Student: The target is a surface antigen domain-containing protein from Pseudomonadota.

Target sequence: MRAVEFATIAAIVMVSIAPSAYSQALGFMDYSPIAYYTTEDNRIADEAGLDALDNYADMTVRKWSNPATGASGTITPLETYSNEAGHTCRKARAIDRTTSPPLQGQFTFHLCKDPEKGWQFVKKK

Starting minibinder: DDDVDSSPPMSFGAVKLKTEFIDKLKKLKDNGILDDEEITELIEAFQKRLKKKGFNVNLDLDLID

This is the structural model for those sequences.
């Protein structure tokens, strides 16, 4: 009678997402300066970015800062070209900084100016 | 509308964060660590964290690809 009660191997081995995989995918936000920017920091930076794209020559640095928070950065157009539709496009580099915590990051991106929509990030040509 | 004048404000910060997230996600997928369902969960978690930080999630996530 006892031999009949072989418990099935209920190896409830849950193959779950390792916690380290979640941290590897999302942990970068803890040390990205942009993740610490206030709404006002972002507004100042975005205004500087559009000003650089519209008004700054290639290789000319547009600086921005928010003294209230210590956030700062630059946007530098690097290259100007045309796409197949004849729109003006620019490659640009951004540097972003914080002081508390002290962080810095760099980013390069491309935008094209649509005649009706304005500057749009390029998805791919 | 047809013709609402409001282009959304440019959100450089959200684009930068999304680009770095996609790079991390691709590396984990390429190394065999994540399947498609796990990727979907991580995308939702990322969008939630962006919204918590005040970014416009819908606009920003569509701009990177």
């Amino acid at each position: 009678m006892r031999a009949v009660e072989f418990a099935t191997i209920a190896a409830i081995v849950m193959v779950s997402i390792a916690p380290s995989a979640y941290s590897q995918a999302l942990g970068f936000m803890d040390y990205s300066p942009i993740a610490y920017y206030t709404t006002e920091d972002n507004r100042i930076a975005d205004e500087a970015g559009l000003d650089a794209l519209d008004n700054y020559a290639d290789m000319t640095v547009r600086k921005w800062s928010n003294p209230a928070t210590g956030a700062s950065g630059t946007i530098t157009p690097l290259e100007t070209y045309s796409n197949e539709a004849g729109h003006t496009c620019r490659k640009a580099r951004a540097i972003d900084r914080t002081t508390s915590p002290p962080l810095q990051g760099q980013f390069t991106f491309h935008l094209c100016k649509d005649p009706e929509k304005g500057w749009q990030f390029v998805k791919k040509k | 509308d047809d013709d609402v004048d409001s282009s959304p404000p440019m959100s450089f910060g959200a684009v930068k964060l999304k680009t770095e997230f996609i790079d991390k996600l691709k590396k984990l997928k390429d190394n065999g660590i994540l399947d498609d369902e796990e990727i979907t969960e991580l995308i939702e978690a990322f969008q939630k964290r962006l919204k918590k930080k005040g970014f416009n999630v819908n606009l920003d996530l569509d701009l990177i690809d």

Tutor: Every structure and effect here comes from a computer prediction of the interface, not from measurement.

Student: The first candidate is F46→V. In the binder's second helix, F46 rests against target L26 and M29. What happens?

Tutor: The modelled interaction gets much weaker, and the binder has no reliable placement. Valine is hydrophobic too, but probably too short to fill the ring's space. The starting design remains the reference, the best so far, on which each candidate is built.

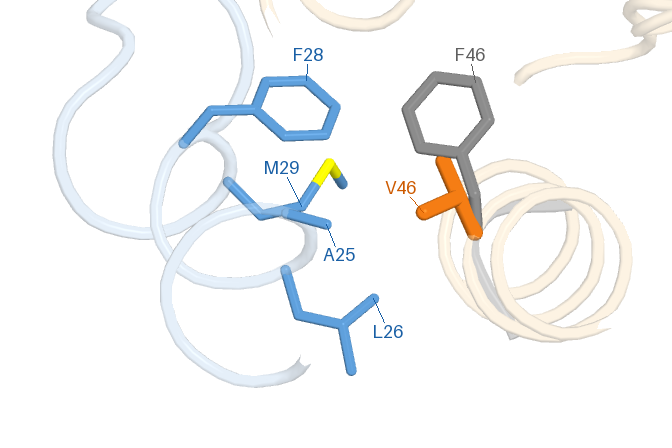
F46→V near target L26 and M29, with the old side chain gray, the new one orange and target residues blue. In every panel, a dashed line is a polar contact in that particular model; only those that persist from model to model count as bonds in the text.

Student: What about F12→Y + K24→F? Binder F12 sits among target D46, G49, L50, L53, F109 and F121, with a backbone hydrogen bond to D46. Binder K24 touches target A25 and F28.

Tutor: This gives a far weaker modelled interaction, with no dependable pose. A hydroxyl may suit F12's largely oily pocket poorly, though either edit could be responsible.

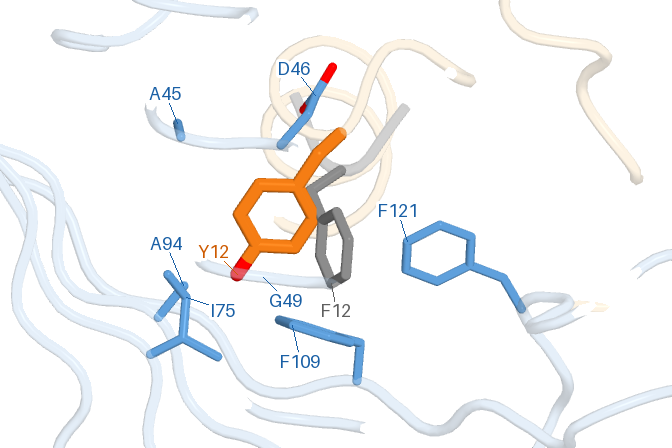
F12→Y among target D46, G49, F109 and F121.

Student: Next is L17→Y + F55→Q. Binder L17 contacts target I34, and binder F55 lies against target N42.

Tutor: The modelled interaction weakens sharply, leaving no trustworthy contacts to inspect. Tyrosine might crowd its site, or glutamine might lack the flat surface the ring supplies.

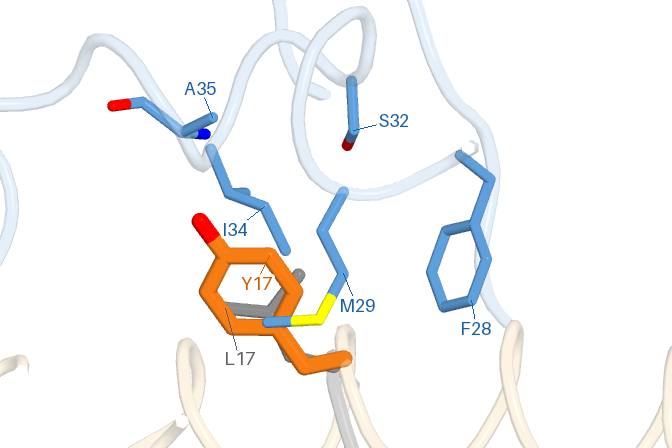
L17→Y beside target F28, M29 and I34.

Student: And F12→L + R49→S? Binder F12 fills that pocket, while binder R49 touches target M29 and forms a salt bridge with target D30.

Tutor: Here the modelled interaction is much weaker, and the pose uncertain. Leucine offers less bulk and serine cannot make a salt bridge, so both are plausible costs.

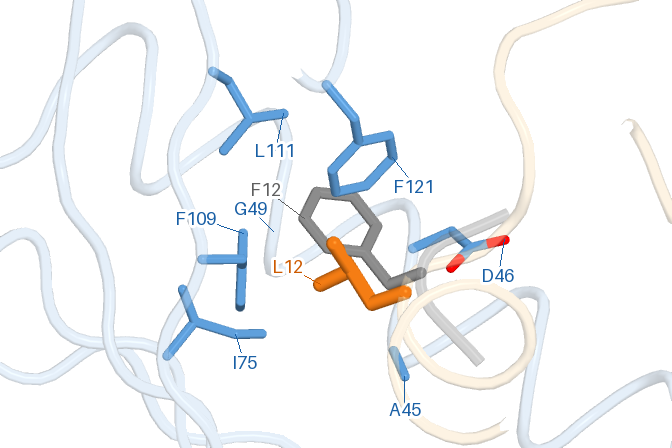
F12→L near target F109, L111 and F121.

Student: How does F12→I + F21→N fare? Besides the pocket residue, it changes binder F21, which lies on target A25, L26 and F28.

Tutor: It greatly weakens the modelled interaction, and no convincing arrangement emerges. Removing both rings from the first helix probably strips away hydrophobic packing, but their shares cannot be separated.

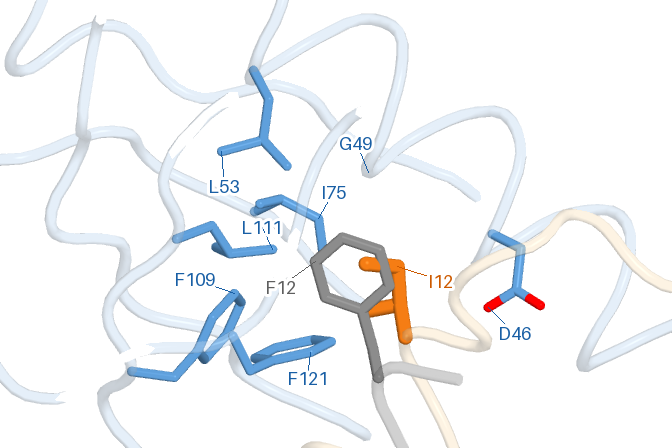
F12→I among target L53, F109, L111 and F121.

Student: Then comes K24→Y + F46→I, changing the binder's contacts with target A25 and F28, and with target L26 and M29, respectively.

Tutor: Again the modelled interaction is far weaker, without a reliable pose. Isoleucine is branched near the backbone like valine and may be a similarly poor substitute, although the tyrosine could contribute.

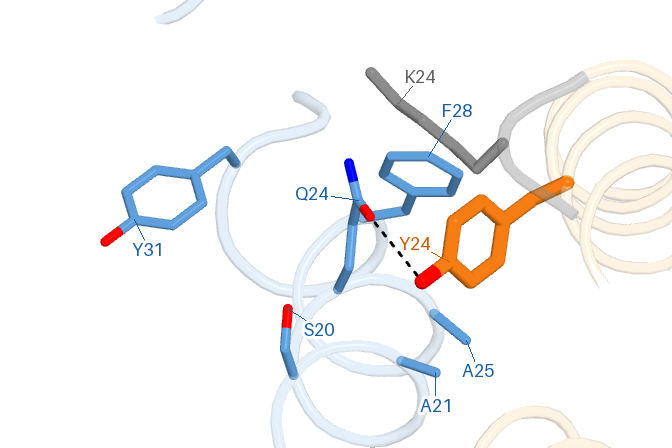
K24→Y near target Q24, A25 and F28.

Student: What does R49→P do alone, replacing the arginine that meets target M29 and D30?

Tutor: The modelled interaction gets weaker. Proline makes no lasting target contact, so the salt bridge goes. Binder K24 and K53 lose some packing, while binder E41 and L42 reach target I17. Proline may also distort the helix, which would fit those shifts.

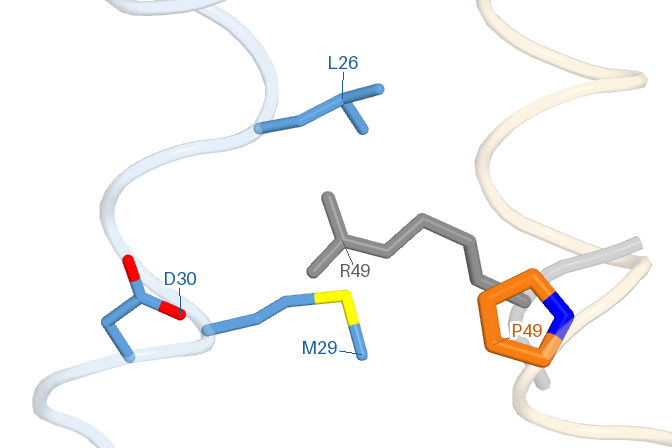
R49→P beside target L26, M29 and D30.

Student: Still working from the starting design, what about D2→Y? Binder D2, in the first strand, has no consistent target contact.

Tutor: The modelled interaction gets stronger, and this becomes the reference. Y2 lies against target Y81, H110, V122, K123 and K124, and hydrogen-bonds to H110. Binder D1 and D3 gain backbone hydrogen bonds with target K125 and K123, respectively, although binder M10 loses packing. The ring seems to secure the binder's end so that it pairs with the target's strand.

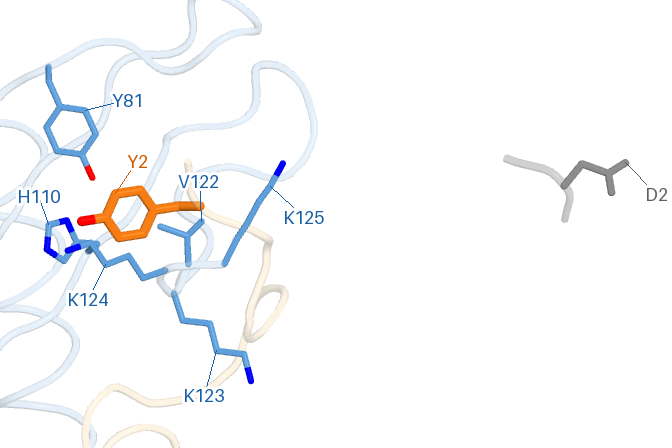
D2→Y near target Y81, H110 and V122, with the old binder laid onto the new pose.

Student: With Y2 carried forward, the next candidate is L42→R + F46→I. Binder L42 touches target Y22 and A25, near binder F46 on target L26 and M29.

Tutor: A much weaker modelled interaction results, and the binder's position is unresolved. Putting a charge on this hydrophobic face while removing a ring probably disrupts the second helix's packing.

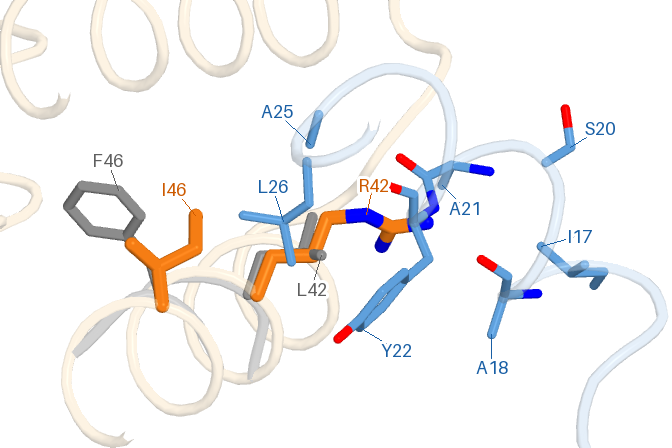
L42→R + F46→I near target Y22, A25 and L26, with the variant laid onto the earlier design's pose.

Student: And V15→I + K24→T? In the reference, binder V15 touches target F109 and F121, and binder K24 touches target A25 and F28.

Tutor: That pair weakens the modelled interaction. I15 keeps only target F121 and T24 only target A25, though binder L42 gains target L26. Threonine may be too short to reach across the target's F28 ring, but its effect is not isolated.

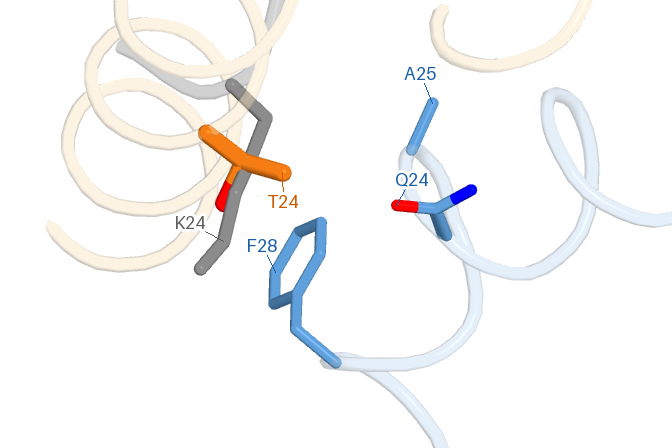
K24→T beside target Q24, A25 and F28.

Student: What about P8→G, in a binder loop where proline leans on target Q120?

Tutor: The modelled interaction is essentially unchanged, and the reference keeps proline. Glycine loses the contact, suggesting that it contributes little.

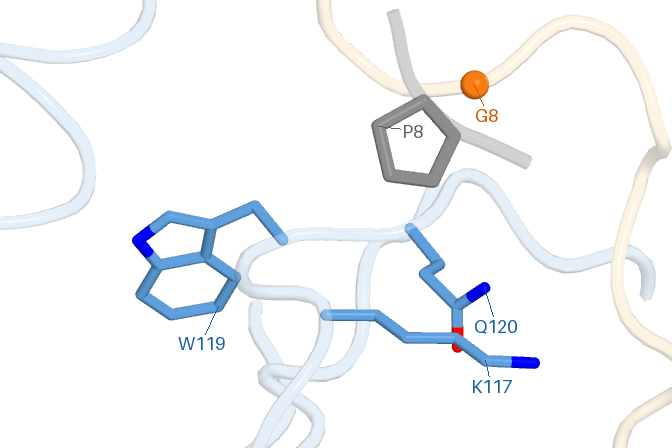
P8→G near target K117, W119 and Q120.

Student: Next is K24→R + K53→L. Binder K24 lies on target A25 and F28. Binder K53 touches target A35 and hydrogen-bonds to its backbone.

Tutor: Together they strengthen the modelled interaction, and both enter the reference. R24 keeps lysine's packing and adds a hydrogen bond to the backbone of target Q24. Binder L53 still touches target A35 without the hydrogen bond, and binder F55 gains target I34. Arginine's reach, leucine's hydrophobic surface or both may help.

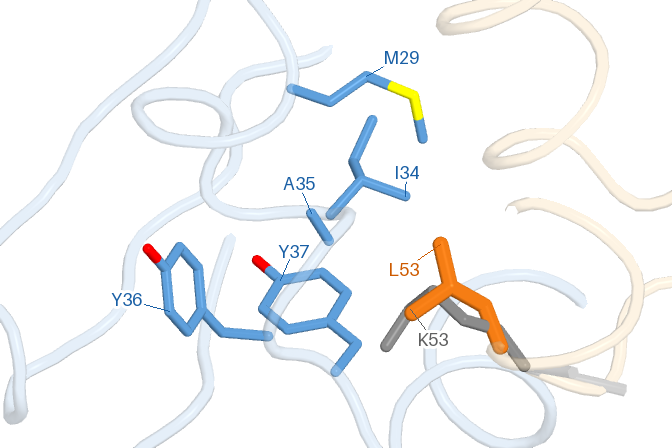
K53→L near target M29, I34 and A35.

Student: How about V4→L + L17→W? Binder V4 contacts target Q120, and binder L17 contacts target I34.

Tutor: The modelled interaction becomes far weaker. W17 spreads over target F28, M29, S32, I34 and A35 and hydrogen-bonds to S32, while L4 moves to target F121. However, binder Y2 loses target H110 and V122, and binder D1 loses its backbone bond. Disturbing the strand may outweigh the local gains.

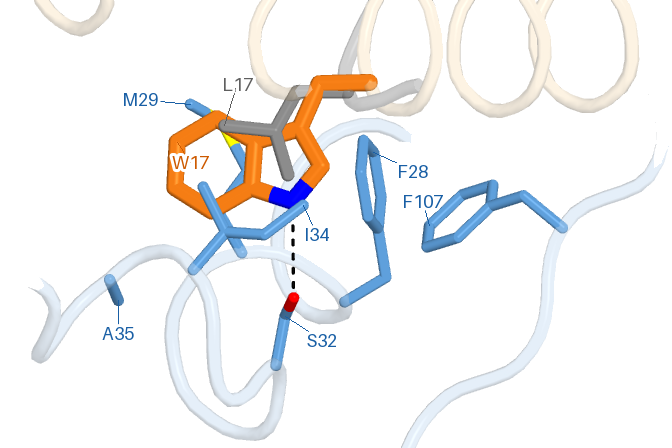
L17→W among target F28, M29, S32 and I34.

Student: What of F12→Y + L50→H? Binder F12 occupies its pocket, here including target L111, while binder L50 only grazes target M29.

Tutor: They make the modelled interaction much weaker. Y12 keeps the backbone bond to target D46 and contact with F121, but shifts toward target A45, I75 and A94 and hydrogen-bonds to D96. H50 has no stable contact, and binder K16 loses target F109. The hydroxyl may draw the ring out of its hydrophobic seat, though histidine could also matter.

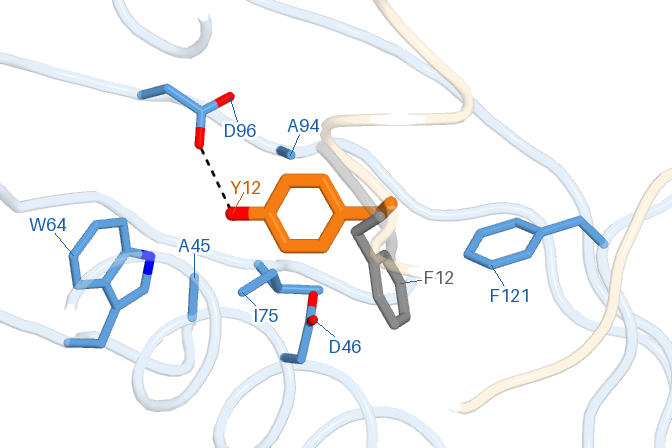
F12→Y near target A45, I75, A94 and D96.

Student: Then Y2→E + E20→W? Binder Y2 lies along target H110, V122, K123 and K124, and binder E20 touches target F28.

Tutor: The modelled interaction weakens greatly. W20 keeps target F28, adds S32, G105 and F107, and bonds to the backbone of target Q106. But E2 has no persistent contact, and binder D1 and D3 lose their backbone pairing. Losing the tyrosine anchor is the likely cost, given its effect alone.

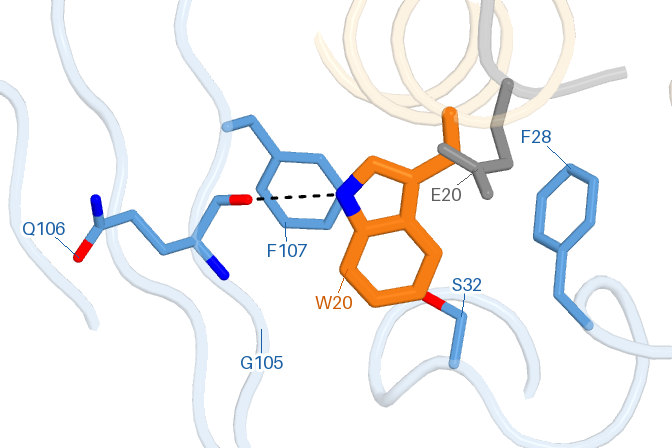
E20→W beside target F28, S32, Q106 and F107.

Student: What happens with D5→E + E20→L? Binder D5 pairs its backbone with target F121 and touches target V122 and K123. Binder E20 rests on target F28.

Tutor: The modelled interaction comes out weaker. Both positions keep their contacts, and E5 adds packing against target F121, so the contacts do not explain it.

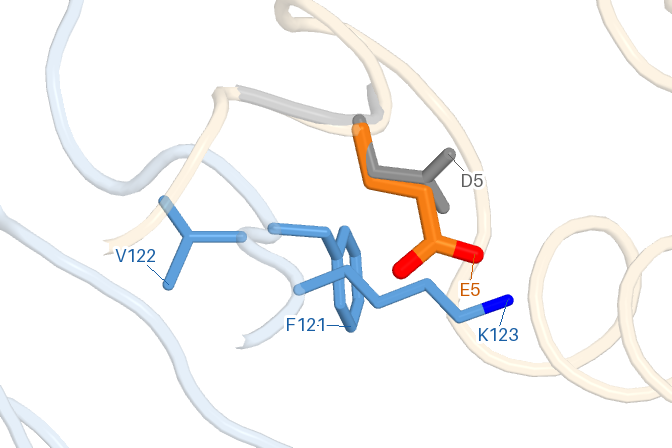
D5→E alongside target F121, V122 and K123.

Student: And S6→F + F46→Y? Binder S6 touches target F121 and pairs with its backbone, while binder F46 covers target L26 and M29.

Tutor: This candidate has a weaker modelled interaction. Y46 retains both contacts, but F6 loses the backbone bond and only brushes target Q120 and F121. Binder K16 also loses target F109. A bulky residue may prevent the loop from following the target's strand, though the added hydroxyl could cost something too.

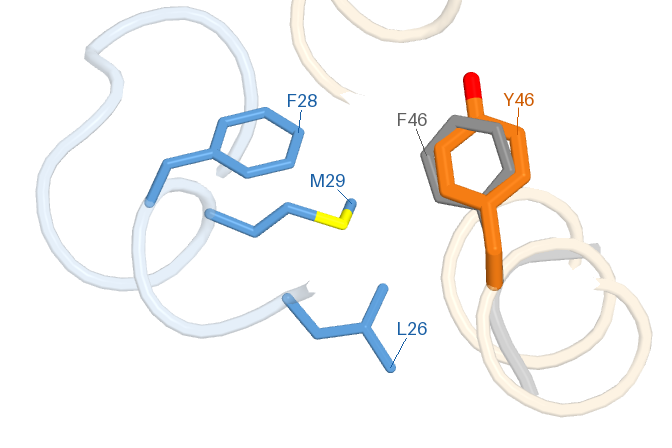
F46→Y near target L26, F28 and M29.

Student: How does S6→L + L53→A compare? It changes that same serine, plus the binder leucine on target A35.

Tutor: It weakens the modelled interaction. L6 touches target F121 without the backbone bond, binder D1 loses its pairing, and binder Y2 loses target H110 and V122. A53 keeps target A35 and gains a backbone hydrogen bond to target N42. Looser strand pairing is again a plausible cause.

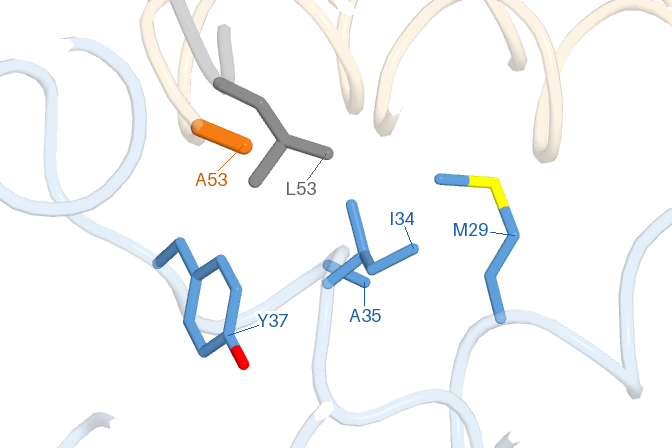
L53→A near target I34, A35 and Y37.

Student: What about K16→F + L63→E? Binder K16 touches target I34, F107 and F109 and forms a salt bridge with target D96. Binder L63 has no regular target contact.

Tutor: The modelled interaction grows stronger, and both edits join the reference. F16 lies against target I34 and F107, giving up F109 and the salt bridge, while E63 stays out of contact. Binder L17 gains target F28 and M29, binder L50 gains target M29, and binder F55 loses target I34. A ring probably suits this hydrophobic patch, but neither edit is tested alone.

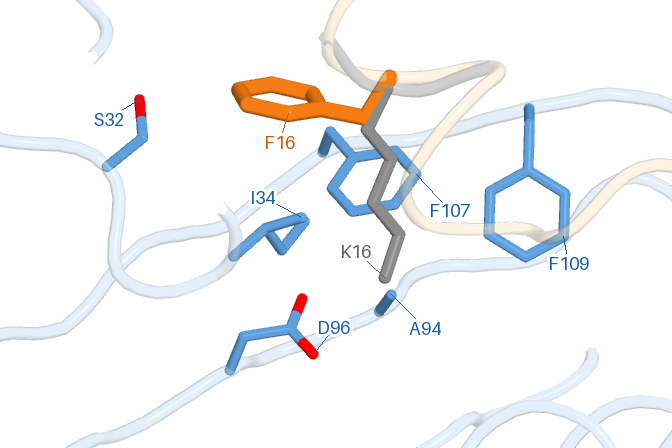
K16→F among target I34, D96, F107 and F109.

Student: Which design is best overall?

Tutor: The one carrying D2→Y + K16→F + K24→R + K53→L + L63→E. Its modelled interaction is far stronger than the starting design's, and its interface is predicted with confidence.

Final sequence: DYDVDSSPPMSFGAVFLKTEFIDRLKKLKDNGILDDEEITELIEAFQKRLKKLGFNVNLDLDEID

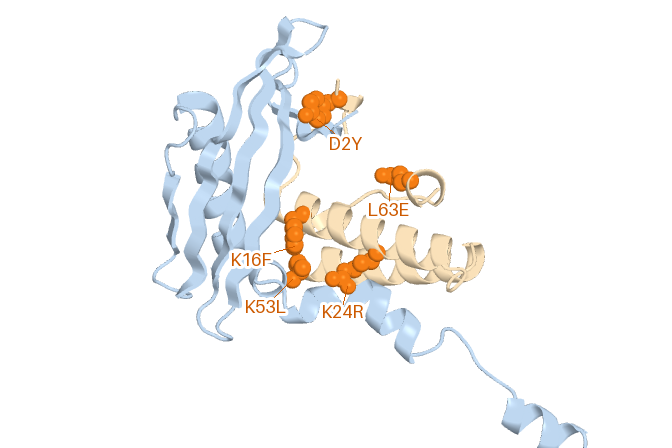
The whole final complex, with the target pale blue, the binder pale orange and side chains that differ from the start as orange spheres.

Student: So what does this target want from a binder?

Tutor: The predictions favor a paired strand alongside hydrophobic helix faces. Tyrosine at binder position 2 is the only gain traced to a single edit, and it appears to support backbone pairing along target F121 to K125. A small residue at binder position 6 seems to suit that stretch.

On the binder's helices, they favor F12 in the pocket by target F109 and F121, and F21, L42 and F46 against the target's stretch from Y22 to M29, with the most direct evidence for F46. Binder R49 supplies a salt bridge to target D30. Phenylalanine at 16, arginine at 24 and leucine at 53 are favored too, though only as parts of paired edits.

The predictions argue against shrinking binder F46 or putting proline at 49. Paired edits also caution against replacing Y2 or F12, charging position 42, or enlarging 6 or 17. Extra contacts from a bulky side chain are not expected to compensate for a loosened strand.